The target is a bacterial protein annotated as S23 ribosomal protein, and the sequence used here may be just one domain of it.

Target sequence: MTEVNLGINSFRDLKVWQNGLIIAHEIYLLTKKLPREEVFGLSSQMRRAAVSVPSNIAEGRSRGSRKDFSQFLHIAIGSLSELETQLLLLEMIYPEIKVGDIMKMINEEQKMLAGLLRSMKNPVSPKTQIPASP

The binder is a nanobody of 116 residues. Both chains are numbered sequentially, so binder positions do not follow a standard antibody scheme.

Starting design: QVQLVESGGGLVRTGGSLRLSCAASGSISSRNVFKWYRQAPGLQREWIATIVSDELTMYASSVEGRFTGSRENEETVYLYLNNLEPEDTAVYYCEVLFIPTQESYWGQGTQVTVSS

Co-folded model of the target and the binder:
């Protein structure tokens, strides 16, 4: 059939992209618990960082080169590190807000992205040089 | 009110499979997210899966590739446990989060025991 959607729509099949969407959704739910004075503070900053994760994965995959994909994956990892920092700060300021589960989700995504990047640095002789997913 | 009941646990040999069910009843919000957790004896509760829709699920790396979540409808999700190992022995808990209200409900858990 149509097959050949090898690079263009394949970002939706990437587990790292799907996980990024779920993490962003969780961050939106979490930040609704913050007080109103954080609307333009932590809430806004965390939501921006969270949306950046799946957005950069999708953009990098859509550009179609391994080099571009790697660059955008590093940007996504940077955004996860930003989120991790913001969650640690949120826990210090608002200890009643539980961050353990979302922190674990972020750590799992970091591991998966790191693994994907490693597989792209050491291309063996497979037909495709970009791994299908985790 | 809302009640959440897990079922499907039991004793299984290493390498076996189980299907856990999580069913919500009562005044259910149609916009919801189901999550699965487990707690082994003496350990902290561990998040293992989030099920937003059939197409949008996330798993902890400890179960990725072996466990699969699915949503039957707004009230019921499943967790298929495959290639079970003794380390998977735990009480498995389900949580449903209602998006509009951010109310969360938990079941009482179902025991999974994996023998060597």
């Amino acid at each position: 059939m149509t097959e050949v959607n090898l690079g263009i729509n394949s970002f939706r099949d990437l587990k790292v992209w799907q996980n990024g969407l779920i993490i962003a959704h969780e961050i939106y739910l979490l930040t609704k618990k913050l007080p109103r004075e954080e609307v333009f503070g932590l809430s806004s900053q965390m939501r921006r960082a969270a949306v950046s994760v799946p957005s950069n994965i999708a953009e990098g995959r859509s550009r179609g080169s391994r080099k571009d994909f790697s660059q955008f994956l590093h940007i996504a990892i940077g955004s996860l590190s930003e989120l991790e920092t913001q969650l640690l700060l949120l826990e210090m300021i608002y200890p009643e807000i539980k961050v353990g589960d979302i922190m674990k989700m972020i750590n799992e995504e970091q591991k998966m992205l790191a693994g994907l990047l490693r597989s792209m640095k050491n291309p063996v002789s497979p037909k495709t040089q970009i791994p299908a997913s985790p | 009110q809302v009640q959440l009941v897990e079922s499907g646990g039991g004793l299984v040999r290493t390498g076996g499979s189980l299907r856990l069910s999580c069913a919500a009843s009562g005044s259910i919000s149609s916009r919801n997210v189901f999550k699965w957790y487990r707690q082994a004896p003496g350990l902290q509760r561990e998040w293992i899966a989030t099920i937003v829709s059939d197409e949008l699920t996330m798993y902890a790396s400890s179960v990725e590739g072996r466990f699969t979540g699915s949503r039957e409808n707004e009230e019921t999700v499943y967790l298929y446990l495959n290639n079970l190992e003794p380390e998977d022995t735990a009480v498995y808990y389900c949580e449903v989060l209602f998006i509009p209200t951010q109310e969360s409900y938990w079941g009482q858990g179902t025991q999974v025991t994996v023998s060597s």

All structures and binding effects described here come from computation, and none has been measured in the laboratory.

The site is helical, spanning target residues K15 to K33 and D101 to E109. At the start, the binder's CDR2 lies over target I22, its CDR3 reaches target L29 and K32, and its framework meets target D101, K104, M105 and E108.

## Round 1: V52Y + M58V

With V52Y + M58V, the binder is predicted to hold the target far less firmly. Both positions are in CDR2. Binder V52 only grazes target I22, while M58 lies against target N19, I22, I23 and M105. The variant yields no reliable model of the complex. Valine probably cannot span the patch that the long, flexible methionine covers, and tyrosine may crowd its surroundings, but these effects cannot be separated. The starting design remains the current lead.

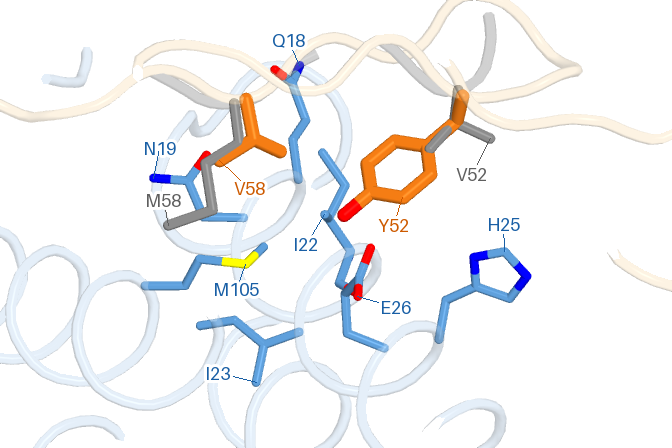
M58V and V52Y laid onto the earlier pose near target N19, I22, I23 and M105, with old side chains in gray, new ones in orange and target residues in blue. Only one of the repeated predictions is pictured each time, with dashes for its possible hydrogen bonds; the text counts only contacts that most of the models share.

## Round 2: F98N

The F98N substitution enhances predicted affinity for the target. Neither phenylalanine nor asparagine at this CDR3 position makes a lasting contact with the target, and binder Q102 loses its hydrogen bond to the backbone of target L29. The contacts therefore do not explain the gain, although a change in the loop's preferred shape might. F98N is carried forward.

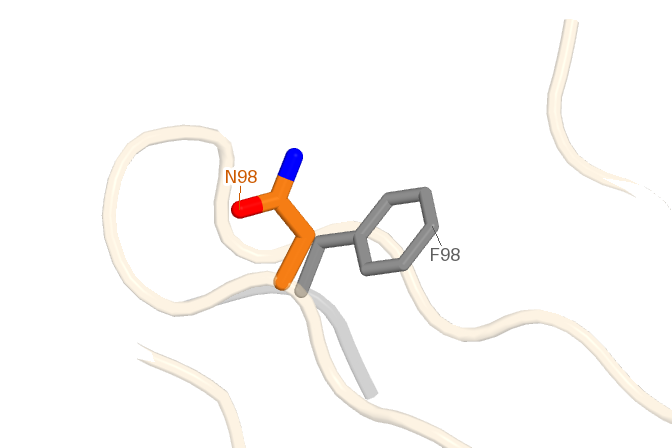
F98N, with no target residue close enough to be drawn.

## Round 3: L97T + I99N

Predicted binding with L97T + I99N improves. In CDR3, threonine at 97 rests against target L29, as leucine did. At 99, isoleucine hardly reaches target H25, whereas asparagine packs against it and forms a hydrogen bond. Binder V33 also settles against H25, and binder Q102 against L29.

An amide is a natural partner for a histidine ring, so the new bond is a plausible source of the gain, though neither substitution is tested alone. Both join the current lead.

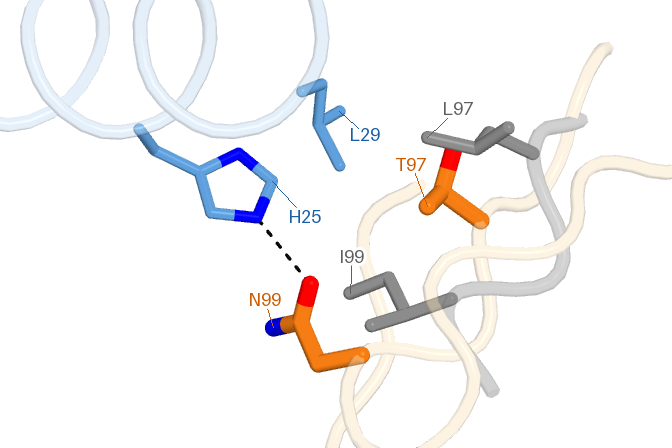
I99N and L97T beside target H25 and L29.

## Round 4: V33G + K35Q + T50S

The V33G + K35Q + T50S variant looks like a far worse binder than the current lead in the predictions. In the lead's CDR1, V33 touches target H25 and K35 forms a salt bridge with target E26, while T50 in CDR2 rests on target I22.

No dependable pose emerges for the variant. Glycine removes a side chain, glutamine removes the positive charge, and serine lacks threonine's methyl group. Any of these could weaken the interface, and none is kept.

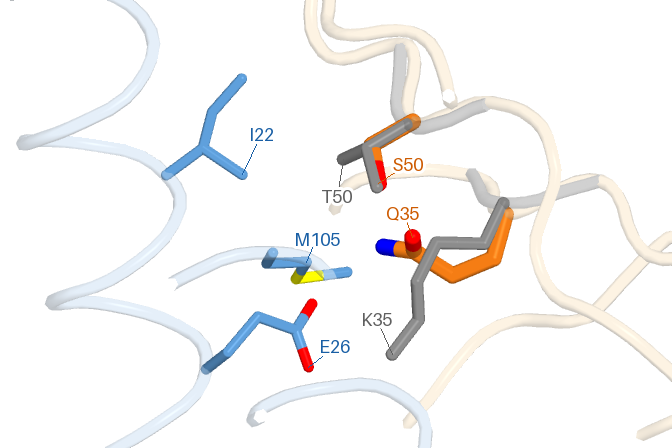
K35Q and T50S laid onto the earlier pose near target I22, E26 and M105.

## Round 5: K35L + T57V + T97A

With K35L + T57V + T97A, the modelled binder holds the target much less firmly. Beforehand, binder K35 pairs with target E26, the backbone of T57 in CDR2 hydrogen bonds to target K15, and T97 touches target L29.

The variant cannot be placed with confidence. Valine could in principle keep a backbone bond, but leucine cannot balance a glutamate's charge, and alanine offers L29 less surface. The salt bridge is a suspect shared with round 4, though unproven. The current lead stands.

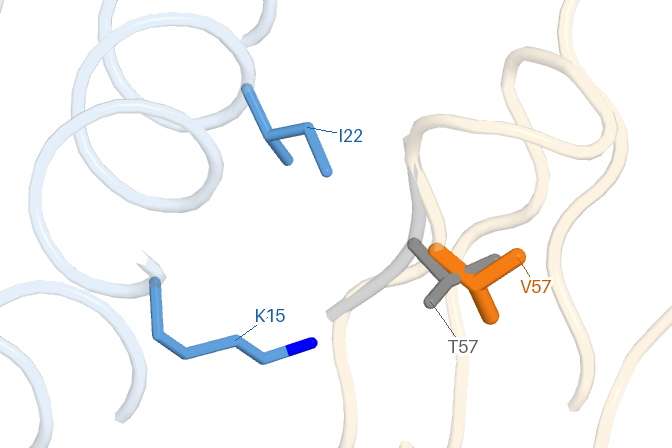
T57V laid onto the earlier pose near target K15 and I22.

## Round 6: L56N

The L56N substitution sharply reduces predicted affinity. Leucine at this CDR2 position lies against target Q18 and I22, while asparagine keeps only I22. Packing also disappears between binder T50 and target I22, binder T97 and target L29, and binder N99 and target H25. Framework Y37 gains a hydrogen bond and packing with target D101.

Because this substitution comes alone, the loss can be assigned to position 56. Leucine's shape and nonpolar surface probably help seat the binder along the helix, so it stays.

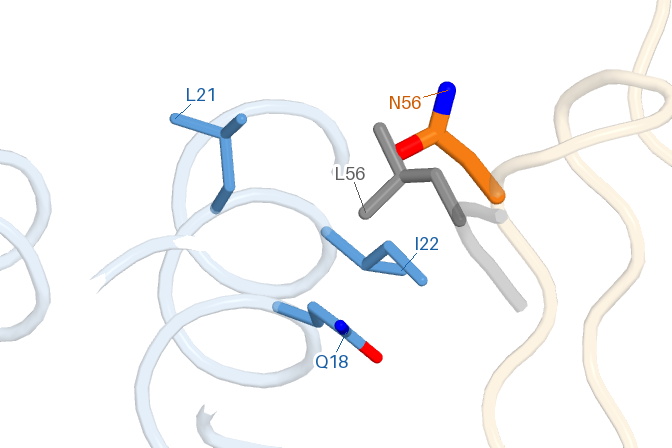
L56N beside target Q18, L21 and I22.

## Round 7: Y59R

Computed binding with Y59R worsens greatly. Tyrosine at this CDR2 position only brushes target K15, but arginine brings a positive charge close to that lysine. Binder T97 also loses its contact with target L29.

Repulsion is the likely cause, which suggests that even a position with little contact must suit the charge nearby. The current lead keeps Y59.

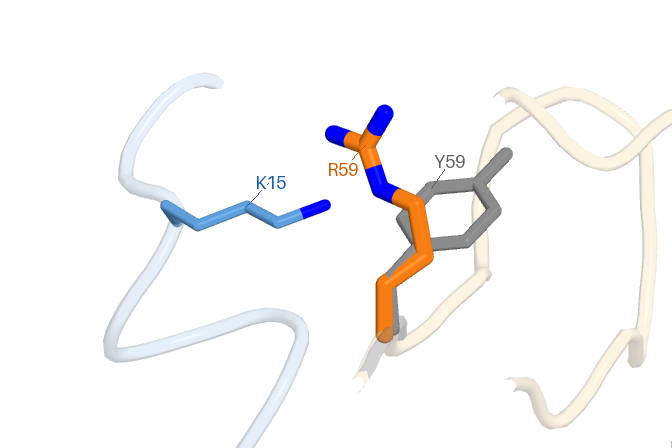
Y59R beside target K15.

## Round 8: T101N

The T101N variant is predicted to be a better binder than the current lead. Both threonine and asparagine at this CDR3 position make a backbone hydrogen bond with target K32. Elsewhere, binder E55 gains a backbone hydrogen bond with target Q18, while binder N99 stops packing against target H25.

Since the local contact is unchanged, the benefit may be indirect, perhaps through a small adjustment of the pose. T101N is carried forward.

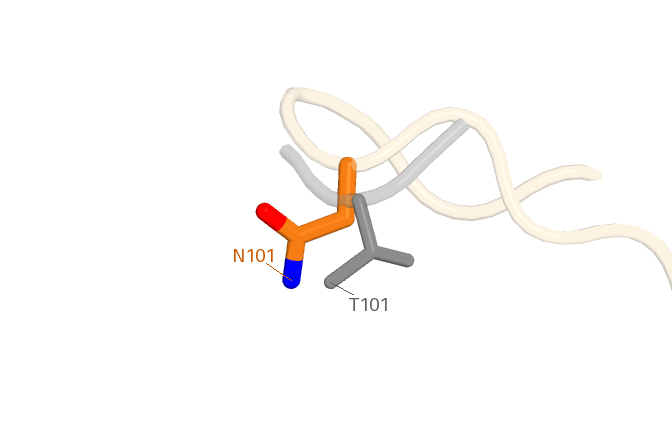
T101N, shown without target residues because none is near enough to draw.

## Round 9: T50A + V52I + N99S

With T50A + V52I + N99S, the binder is expected to hold the target less firmly. Alanine at 50 gives up threonine's packing on target I22 and only skims I22 and M105. Isoleucine at 52 reaches further than valine, meeting target I22 and H25, and serine at 99 keeps the hydrogen bond to H25.

Binder Y37 gains contact with target D101, and the backbone bond of framework W47 moves from target D101 to K104. Binder K35 loses its packing on target E26, and binder E55 its bond to target Q18. Thinner packing at 50 may contribute, but the cause is not isolated. The current lead is unchanged.

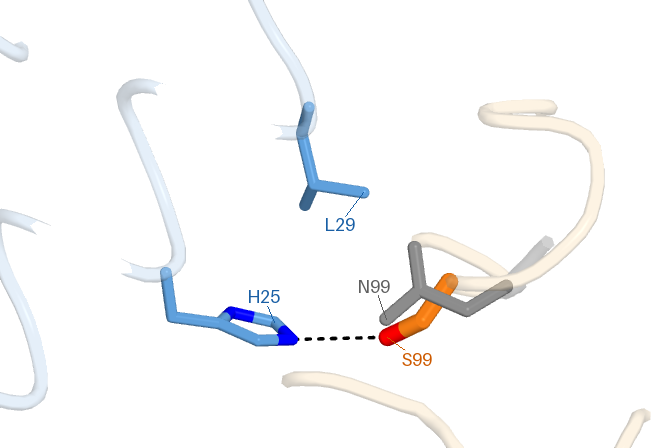
N99S near target H25 and L29, with the old binder laid onto the new pose.

## Round 10: T50I + E55P + N101Y

The T50I + E55P + N101Y combination lowers predicted affinity. Isoleucine at 50 extends the binder's contact from target I22 to E26 and M105. However, proline at 55 loses the backbone bond with target Q18, and tyrosine at 101 loses the one with target K32.

Binder Y37 and W47 gain packing on target D101 and K104 respectively, although W47 loses its bond to D101, and binder V33 and K35 lose packing on target H25 and E26. Proline restricts the backbone and has no amide hydrogen, so disturbed loop geometry may outweigh the added packing. None of these substitutions is kept.

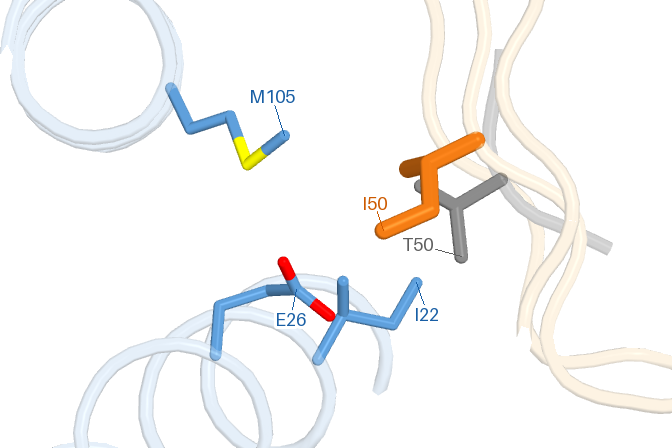
T50I beside target I22, E26 and M105.

## Round 11: L56V + T57Y + Q102W

Predicted binding with L56V + T57Y + Q102W worsens markedly. Tyrosine at 57 keeps the backbone bond with target K15 and adds packing there. Tryptophan at 102 covers target H25 and Y28 as well as the L29 and K32 that glutamine touched. Meanwhile, valine at 56 loses target Q18, and binder N101 loses its bond with target K32.

More contact does not ensure a better prediction. The shortened residue at 56 echoes round 6, though the bulky rings may also displace the loops. The current lead stands.

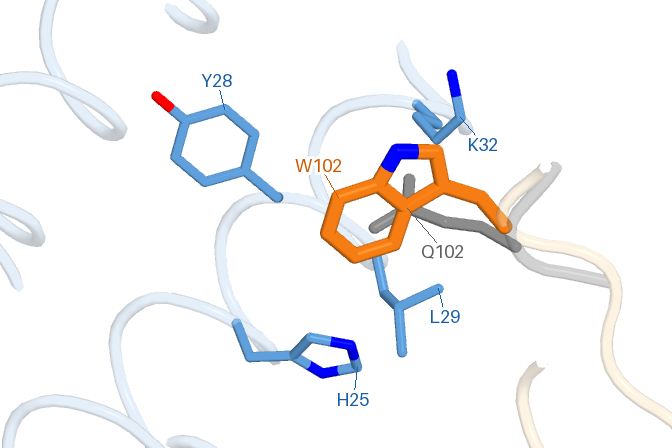
Q102W beside target H25, Y28, L29 and K32.

## Round 12: N32D + D54E

The N32D + D54E variant looks, by prediction, like a worse binder than the current lead. Neither binder position, 32 in CDR1 or 54 in CDR2, touches the target consistently before or after.

Binder Y37 gains contact with target D101, but binder W47 and E55 lose their backbone bonds with target D101 and Q18, and binder K35 loses its packing on target E26. The contacts give no direct reason for these shifts, and the pair is not carried forward.

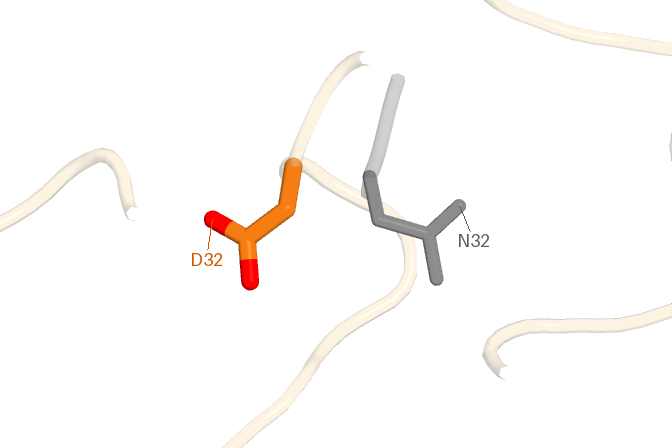
N32D, with no target residue within drawing range.

## Round 13: K35N + L56H + M58F

With K35N + L56H + M58F, the binder's predicted hold on the target is far weaker. The substitutions remove the charge facing target E26, put a polar ring where leucine meets target Q18 and I22, and place a rigid ring where methionine fits among target N19, I22, I23 and M105.

No trustworthy pose results. Each position has appeared in an earlier large loss, so any of them could be responsible. The current lead keeps K35, L56 and M58.

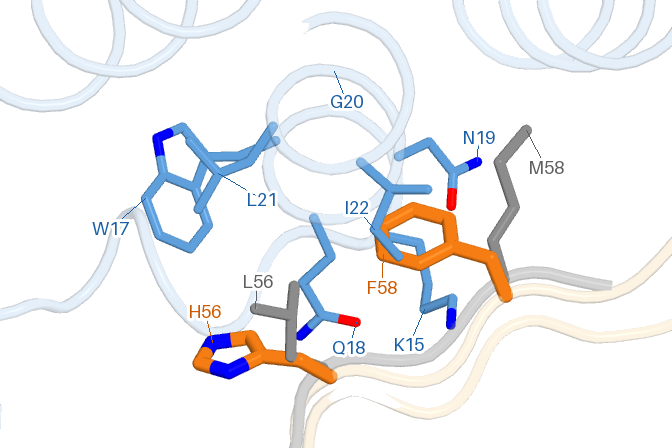
M58F and L56H laid onto the earlier pose near target Q18, N19, L21 and I22.

## Round 14: N32D + P100E + Q102A

The N32D + P100E + Q102A combination raises predicted affinity. Binder D32 again makes no lasting contact. In CDR3, glutamate at 100 just reaches target K32, where proline had no steady partner. Alanine at 102 keeps target L29 and exchanges K32 for K33.

Binder Y37 and W47 gain contacts with target D101 and K104 respectively, while W47's bond to D101 disappears, as does the packing of binder V33 and K35. Similar shifts accompany the loss in round 10, so they explain little. Negative charge near the target's lysines and a small residue at 102 may help, but no substitution can be credited alone. All three join the current lead.

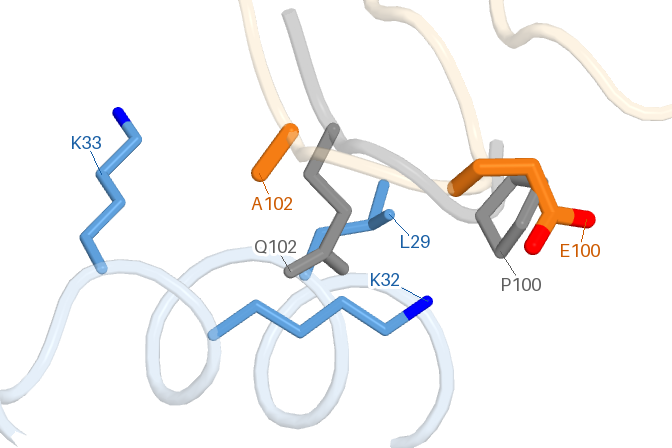
Q102A and P100E near target L29, K32 and K33, with the old binder laid onto the new pose.

## Round 15: M58W + N99E + A102I

Modelled binding with M58W + N99E + A102I worsens greatly. In the current lead, M58 fits against target I22 and its neighbours, N99 hydrogen bonds to target H25 and through the backbone to K32, and A102 meets target L29 and K33.

The variant has no credible pose. Tryptophan and isoleucine may be too bulky, and glutamate changes both length and charge beside H25. None is kept.

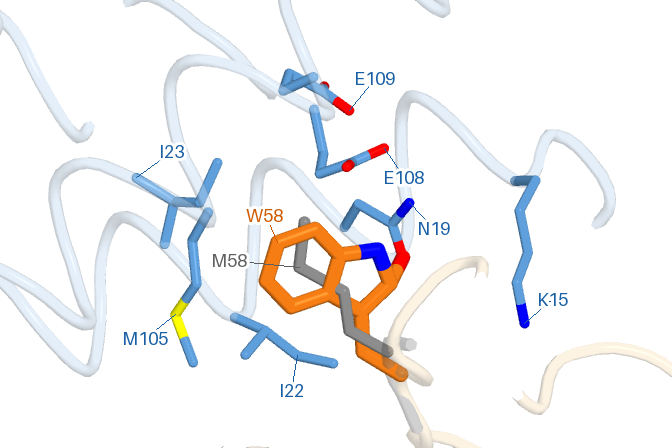
M58W laid onto the earlier pose near target N19, I22, I23 and M105.

## What the target wants

The best design overall is the lead from round 14, carrying N32D + L97T + F98N + I99N + P100E + T101N + Q102A. It is predicted to bind far better than the start, and its interface is modelled with confidence.

Final design: QVQLVESGGGLVRTGGSLRLSCAASGSISSRDVFKWYRQAPGLQREWIATIVSDELTMYASSVEGRFTGSRENEETVYLYLNNLEPEDTAVYYCEVTNNENAESYWGQGTQVTVSS

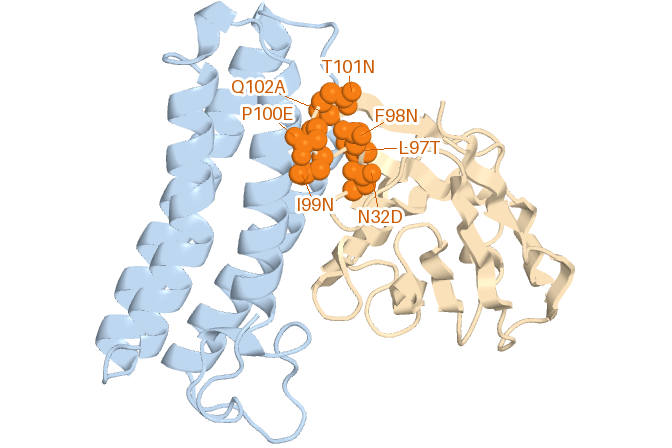
The whole final complex, with the target in pale blue, the binder in pale orange and side chains that differ from the start as orange spheres.

The predictions favor keeping the CDR2 packing around target I22: threonine at binder position 50, leucine at 56 and flexible methionine at 58. The evidence is clearest for L56, the only one of these changed alone. They also favor lysine at 35 opposite target E26, although its replacements always come with other substitutions. Binder T57 bonds through the backbone to target K15. The framework, never varied, supplies Y37 and W47 against target D101, K104 and M105, E46 paired with target K104, and S61 bonded to target E108.

The predicted gains all involve CDR3, where the favored side chains are mostly small or polar: threonine at 97, asparagine at 98 and 101, asparagine at 99 facing target H25, glutamate at 100 near target K32, and alanine at 102 against target L29 and K33.

The predictions argue against positive charge at binder position 59, beside target K15, and against a shorter or polar residue at 56. More tentatively, they disfavor neutralizing 35, resizing 50 or 58, placing proline at 55, and adding bulk at 101 or 102.